User: What chemical problem does this site on small ribosomal subunit protein bS6, from an unclassified Marinitoga, pose for a nanobody?
The target sequence is: MKERIYEVMFIVSPELSEENRNNEVEKVKNWIEEKVGGEIQHWERWGMRKLAYRTHQGYTEGDYTWGIFKATPDKVNALDGLFRINSQNTFRWQVFRREDLEKAEKIKQKKVEENKEVVVEEPVNSEE
The starting nanobody is: QVQLQESGGGSVQAGGSLKLSCAASGRILSYFDIGWFRQAPGQDREFVATIDRDGDTYYADSVKGRFTISRDNAKNTGYLQMNSLKPEDTAVYYCAARFKPLSSFGRTIKYWGQGTQVTVSS

Co-folded model of the target and the binder:
Amino acid sequence: MKERIYEVMFIVSPELSEENRNNEVEKVKNWIEEKVGGEIQHWERWGMRKLAYRTHQGYTEGDYTWGIFKATPDKVNALDGLFRINSQNTFRWQVFRREDLEKAEKIKQKKVEENKEVVVEEPVNSEE
Amino acid sequence: QVQLQESGGGSVQAGGSLKLSCAASGRILSYFDIGWFRQAPGQDREFVATIDRDGDTYYADSVKGRFTISRDNAKNTGYLQMNSLKPEDTAVYYCAARFKPLSSFGRTIKYWGQGTQVTVSS
């Protein structure tokens, strides 16, 4: 069975206390590890952040978590059902297969220097 | 969280070479674009080089032809080979990692290392 790489991002309800939001984040992590059988590659709590738009519930913010995990595709479908059952606590979620990351793990370093236009970015640390 | 640790800095005479390394925690650096930035005393942090997770590279004009950025995903490490060093290259060099989620509500993730000193004497 071929493992694949998935990205998950979900948003926990701002109506929950900080402690209960923490518990919800751990619950999702446990779903991935125990029910999906996934192997967490990266897990990052971003914390309470403004939403890009107001939800139907009237929320303007939510508690964001992002992760990357490896799993077999036949078991990942169960994750959507778990989110749907728990949607009162975790009101938004997305799971995507990341074929580009699968390829990136196998790419050998390329030492050819190329003259491309310089893209200047101002990097910042990701903080909660 | 991804933690980045630079190494390989030090002192060298003009014309010399150094190789900087950027090691990441969590064995996931292959998922990120890797960049190097530098900051000389009294100056703003400036871009040096990036390498995409696909291996494509980009350089500042001031370092083209002298510096080579690379990555070894199996070792979870990025590199900056610096040749023909000049006193003007003296700075603290910072490694950075960037990831853009595909999620429609995600934002670009960026991490910084603590920096390593490079000193180039005449």

Expert: The site is mostly a sheet face where aromatic and other nonpolar side chains lie among charged ones, beside a helix. A binder has to cover the oily patches while leaving polar groups with partners. All structures and outcomes here are computed, not measured, with each effect judged by comparing predicted interfaces. Numbering runs sequentially along each chain, without an antibody scheme.

User: What does F105M+I109F do in the nanobody's CDR3?

Expert: It ranks worse than the start, which remains the parent, or best design so far. Binder F105 lies against target M9, F10, I11, Y64 and R92 through Q94, while binder I109 meets target W46 and W66. The variant has no reliable pose, so neither mutation can be singled out.

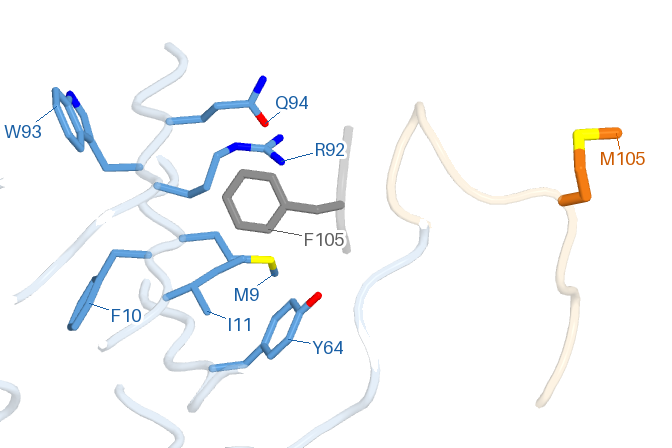
F105M, overlaid on the parent's pose near target M9, I11 and Y64, with the old side chain gray, the new orange and target residues blue. Only one of the repeated predictions is pictured each time, with dashes for its possible hydrogen bonds; the discussion ignores those that don't recur across predictions.

User: And D54A+L102R?

Expert: Computed binding goes up, making this the parent. In CDR3, R102 keeps leucine's backbone hydrogen bond to target E7 and its packing on target F96 and R98. It adds a salt bridge to target D100, which may outweigh the like charge of R98. CDR2 position 54 only grazes target I107 either way, though removing its acid could also contribute.

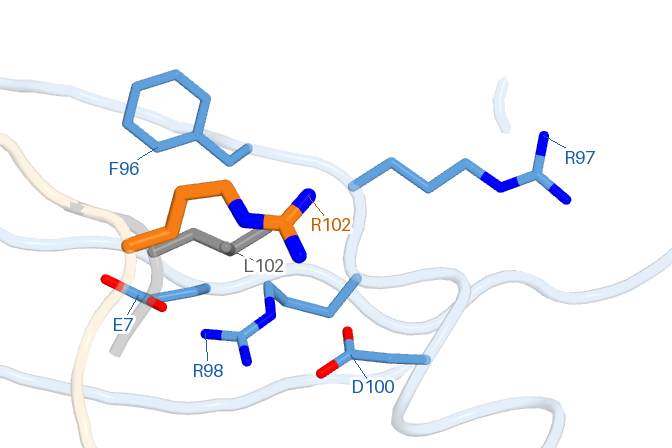
L102R beside target E7, F96, R98 and D100.

User: What about F32Y+R53V+S103A?

Expert: This is a better predicted binder and becomes the parent, with a shifted pose. V53 in CDR2 gives up a salt bridge to target D100 but packs on D100 and L101, escaping likely repulsion from target R98. A103 in CDR3 loses serine's hydrogen bond to target Q94, and CDR1 position 32 has no consistent contact before or after. The credit cannot be divided.

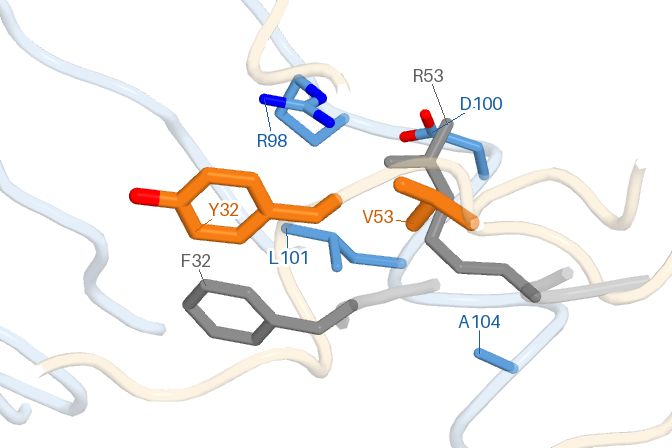
R53V and F32Y with target R98, D100 and L101.

User: How does Y31F+P101T fare?

Expert: It ranks far worse. In CDR1, F31 trades tyrosine's contact with target W66 for Q41. In CDR3, T101 keeps proline's packing on target M9 and adds a hydrogen bond to target E7. The pose moves, and binder A103 loses its backbone bond to E7.

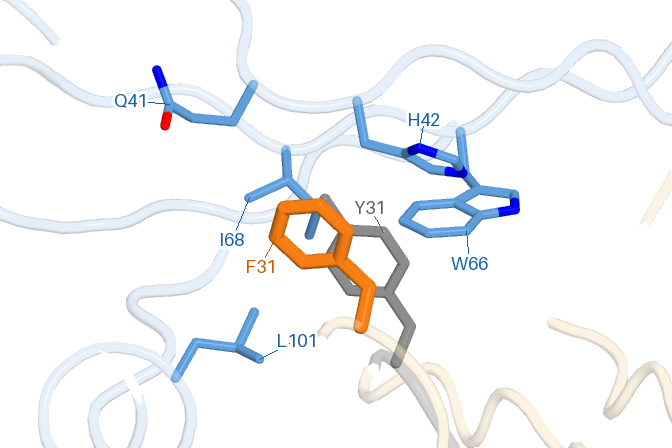
Y31F among target Q41, H42, W66, I68 and L101.

User: What happens with S104R in CDR3?

Expert: Computed binding falls sharply. Serine hydrogen-bonds to target R92 and Q94, whereas arginine keeps only the backbone bond to Q94. A long cation probably makes a poor substitute for a small hydroxyl beside a target arginine.

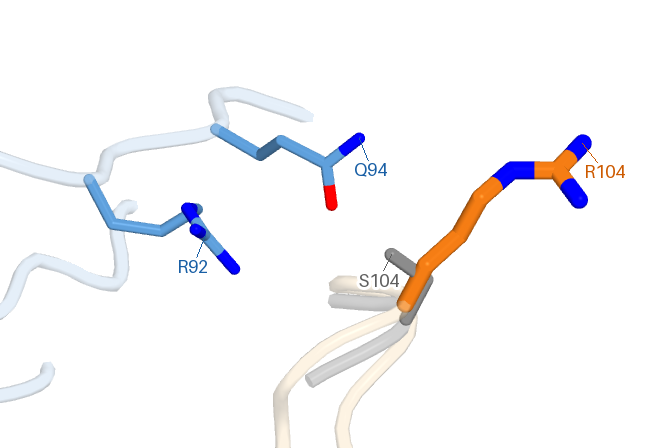
S104R next to target R92 and Q94.

User: And S30I+K100P?

Expert: The pair gives a much poorer predicted binder. In the parent, CDR1's S30 just brushes target L101, and CDR3's K100 holds no lasting contact. The variant's pose is uncertain, so contacts cannot explain the drop.

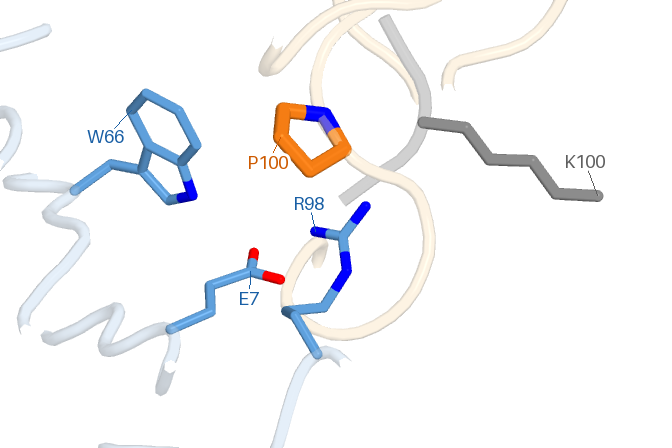
K100P near target E7, W66 and R98.

User: What does K100P+P101T do?

Expert: It is predicted to destabilize the complex greatly. P100 scarcely reaches target R98, while T101 again bonds to target E7. The pose shifts, breaking binder R27's salt bridge to target E44 and binder A54's packing on the helix. Moving the proline along the loop may change its shape.

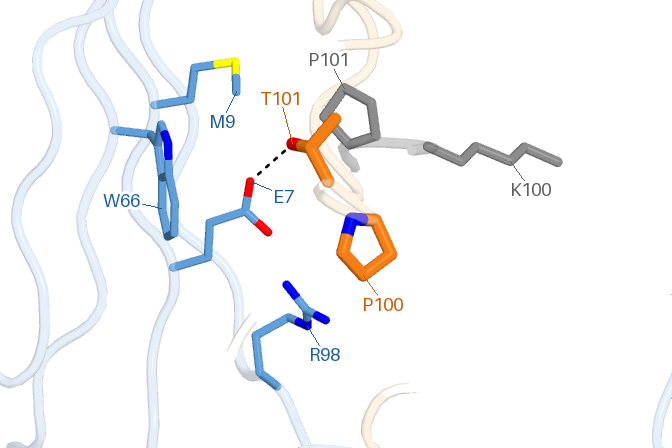
P101T and K100P with target E7, M9, W66 and R98.

User: And combining Y31F+K100P+P101T?

Expert: That ranks far below the parent. P100 gains a backbone hydrogen bond to target R98, and T101 bonds to target E7. However, F31 leaves target W66, and binder A103 loses its bond to E7. New hydrogen bonds evidently do not guarantee a better prediction.

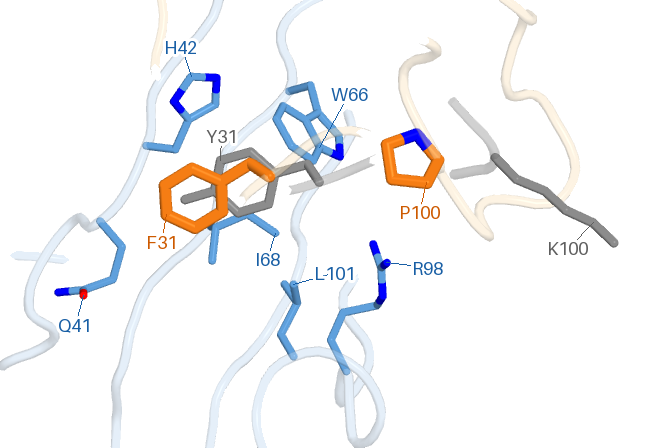
Y31F and K100P with target Q41, W66 and R98.

User: What about just Y31F+K100P?

Expert: Computed binding drops steeply. F31 again swaps target W66 for Q41, and P100 rests on target R98. In the altered pose, binder P101 and A103 leave target M9, and binder R102 loses its bond to target E7. This large loss occurs without T101.

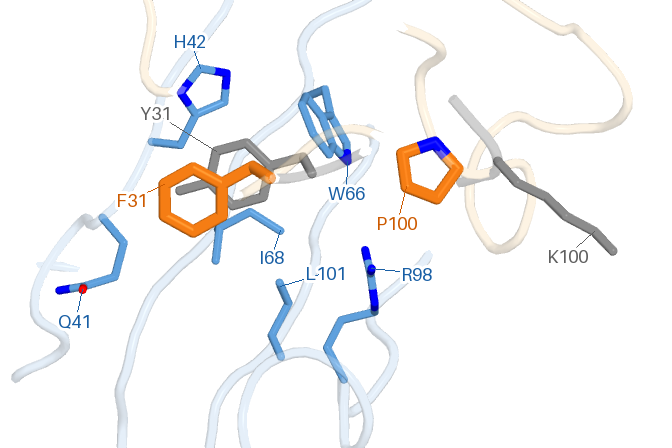
Y31F and K100P near target H42, W66, I68 and R98.

User: How does S104P do?

Expert: It is a far poorer predicted binder. Proline packs on target F96, but it has neither a hydroxyl nor a backbone NH, and the bonds to target R92 and Q94 vanish. The pose shifts, and binder F105 loses target F10 and Y64. Together with S104R, this suggests that serine's hydrogen bonds anchor the loop.

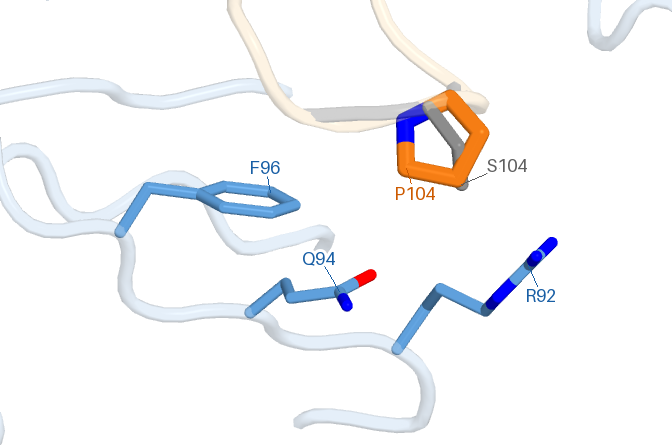
S104P beside target R92, Q94 and F96.

User: And Y31E+R102Y?

Expert: The pair ranks much worse, with no dependable pose. It removes the ring lying on target H42, W66, I68 and L101, along with the cation that pairs with target E99 and D100 in the parent. Either loss could matter.

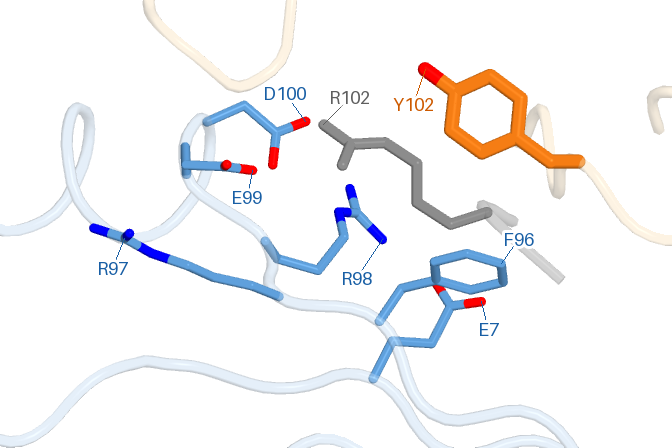
R102Y, overlaid on the parent's pose near target F96, E99 and D100.

User: What does P101N do?

Expert: It is predicted to destabilize the complex severely. Asparagine bonds to target E7 but gives up proline's packing on target M9. The pose moves, and binder F105 loses target F10. The polar gain seemingly cannot replace the nonpolar contact.

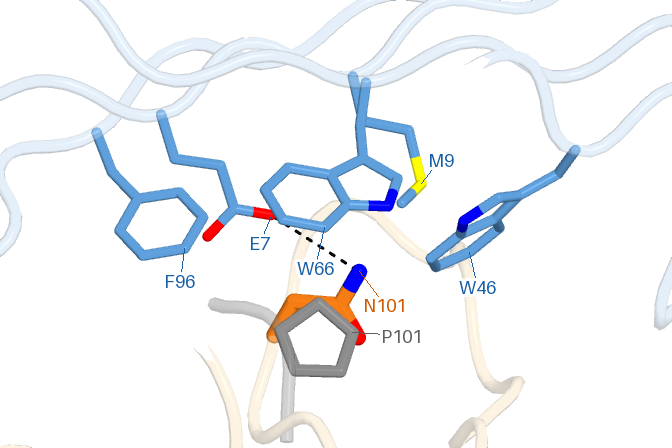
P101N near target E7 and M9.

User: And Y31F alone?

Expert: It ranks worse. The ring keeps target H42, I68 and L101 but exchanges W66 for Q41. Tyrosine's hydroxyl shows no hydrogen bond in the parent, so it may help by extending or positioning the ring against W66.

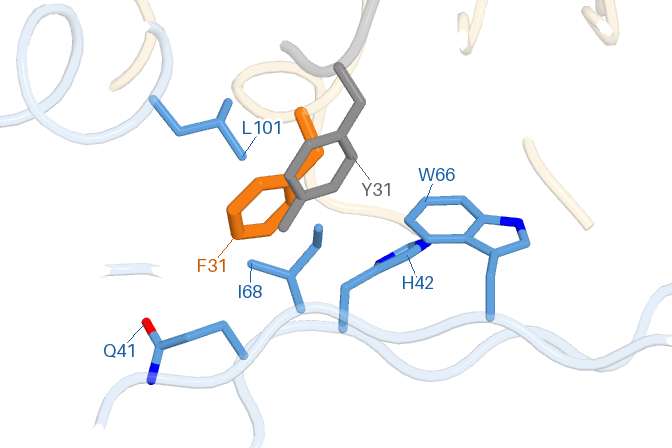
Y31F with target Q41, H42, W66, I68 and L101.

User: What about S30I+R107P?

Expert: This is predicted to stabilize the complex and becomes the parent. In CDR3, R107 hardly touches target A52, whereas P107 packs on target W46, and proline rings often sit well on tryptophan. I30, like serine, only skims target L101. The contacts point toward P107, although neither mutation is isolated.

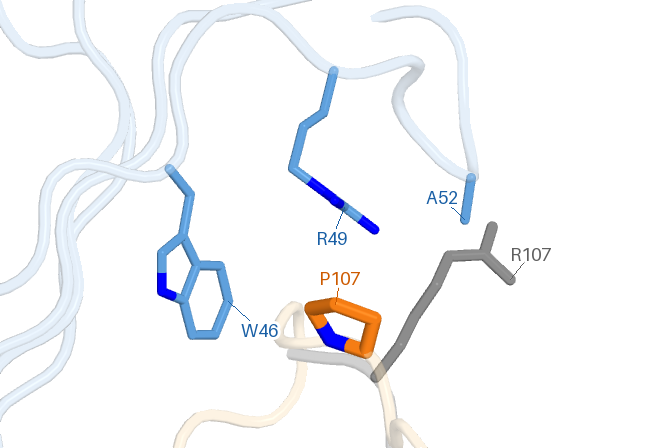
R107P near target W46, R49 and A52.

User: How does I30F+R102E fare?

Expert: Computed binding goes far down. F30 now packs on target L101, and E102 keeps arginine's backbone bond and packing. The salt bridge to target D100 is gone, though, and an acid there plausibly meets repulsion. The bulkier F30 could share the blame.

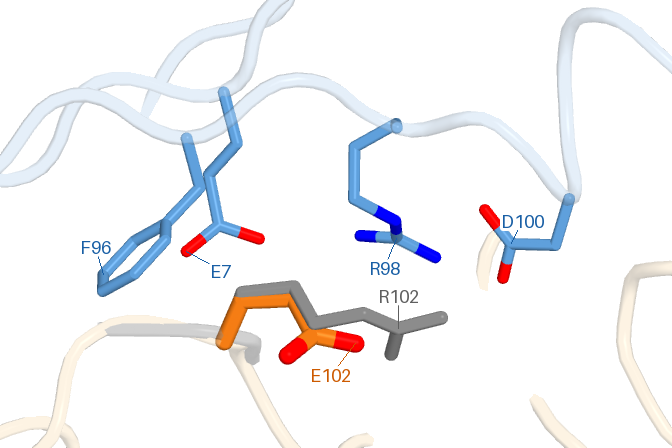
R102E beside target E7, F96, R98 and D100.

User: And P101T alone?

Expert: It ranks better and becomes the parent. Threonine bonds to target E7 while still packing on target M9, a combination that asparagine lacks. Binder K100 gains a backbone bond to target R98 and binder P107 reaches M9, although binder R102's salt bridge and A103's bond to E7 are lost. The earlier losses with T101 may reflect its companion mutations or the different parent.

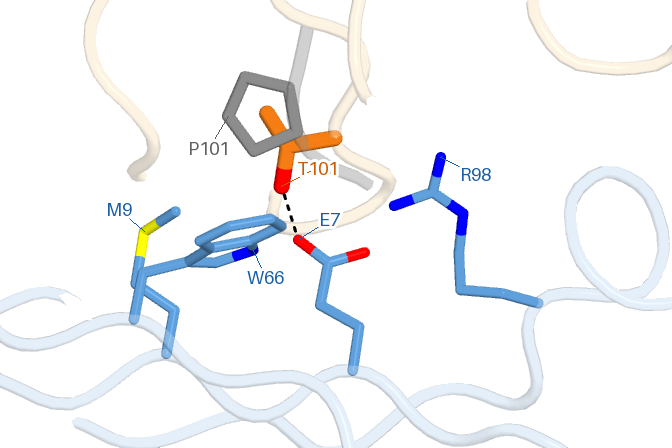
P101T with target E7, M9, W66 and R98.

User: What does Y31F+K100P do on this parent?

Expert: It gives a much poorer predicted binder. F31 loses target W66, while P100 keeps the backbone bond to target R98. Binder F105 loses target F10 and binder P107 loses target M9. Binder R102 regains its salt bridge to target D100, which does not rescue the design.

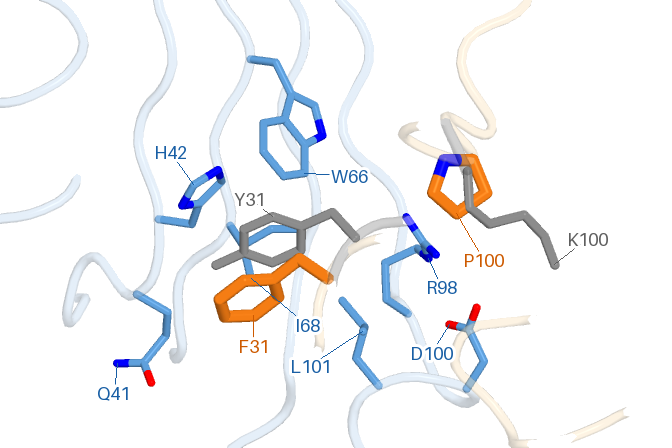
Y31F and K100P with target Q41, W66, R98 and D100.

User: Which design is best overall, and what does this target want?

Expert: The best carries S30I+F32Y+R53V+D54A+P101T+L102R+S103A+R107P. It ranks far above the start, with a confidently predicted interface.
Its sequence is: QVQLQESGGGSVQAGGSLKLSCAASGRILIYYDIGWFRQAPGQDREFVATIDVAGDTYYADSVKGRFTISRDNAKNTGYLQMNSLKPEDTAVYYCAARFKTRASFGPTIKYWGQGTQVTVSS

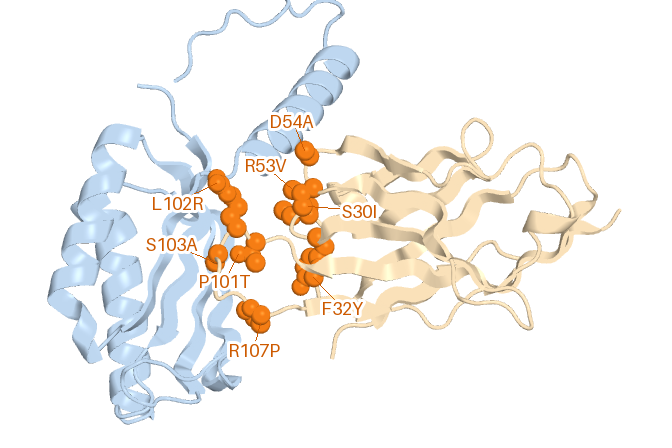
The whole final complex, with the target pale blue, the binder pale orange and side chains that differ from the start as orange spheres.

The predictions favor a CDR3 that combines packing with hydrogen bonds across the sheet. Binder position 101 suits threonine, serving both target E7 and M9, and position 104 suits serine, bonding to target R92 and Q94. Binder F105 covers the patch around target I11 and Y64, P107 meets target W46, and R102 lies along target F96 and R98, though these three are never changed alone. Outside CDR3, the predictions favor tyrosine at 31 against target W66, and the best design sets small nonpolar side chains at 53 and 54 against the helix.

The changes to avoid are arginine or proline at binder 104, asparagine at 101 and phenylalanine at 31. Proline at 100 and glutamate or tyrosine at 102 also look unfavorable, although they appear only alongside other mutations.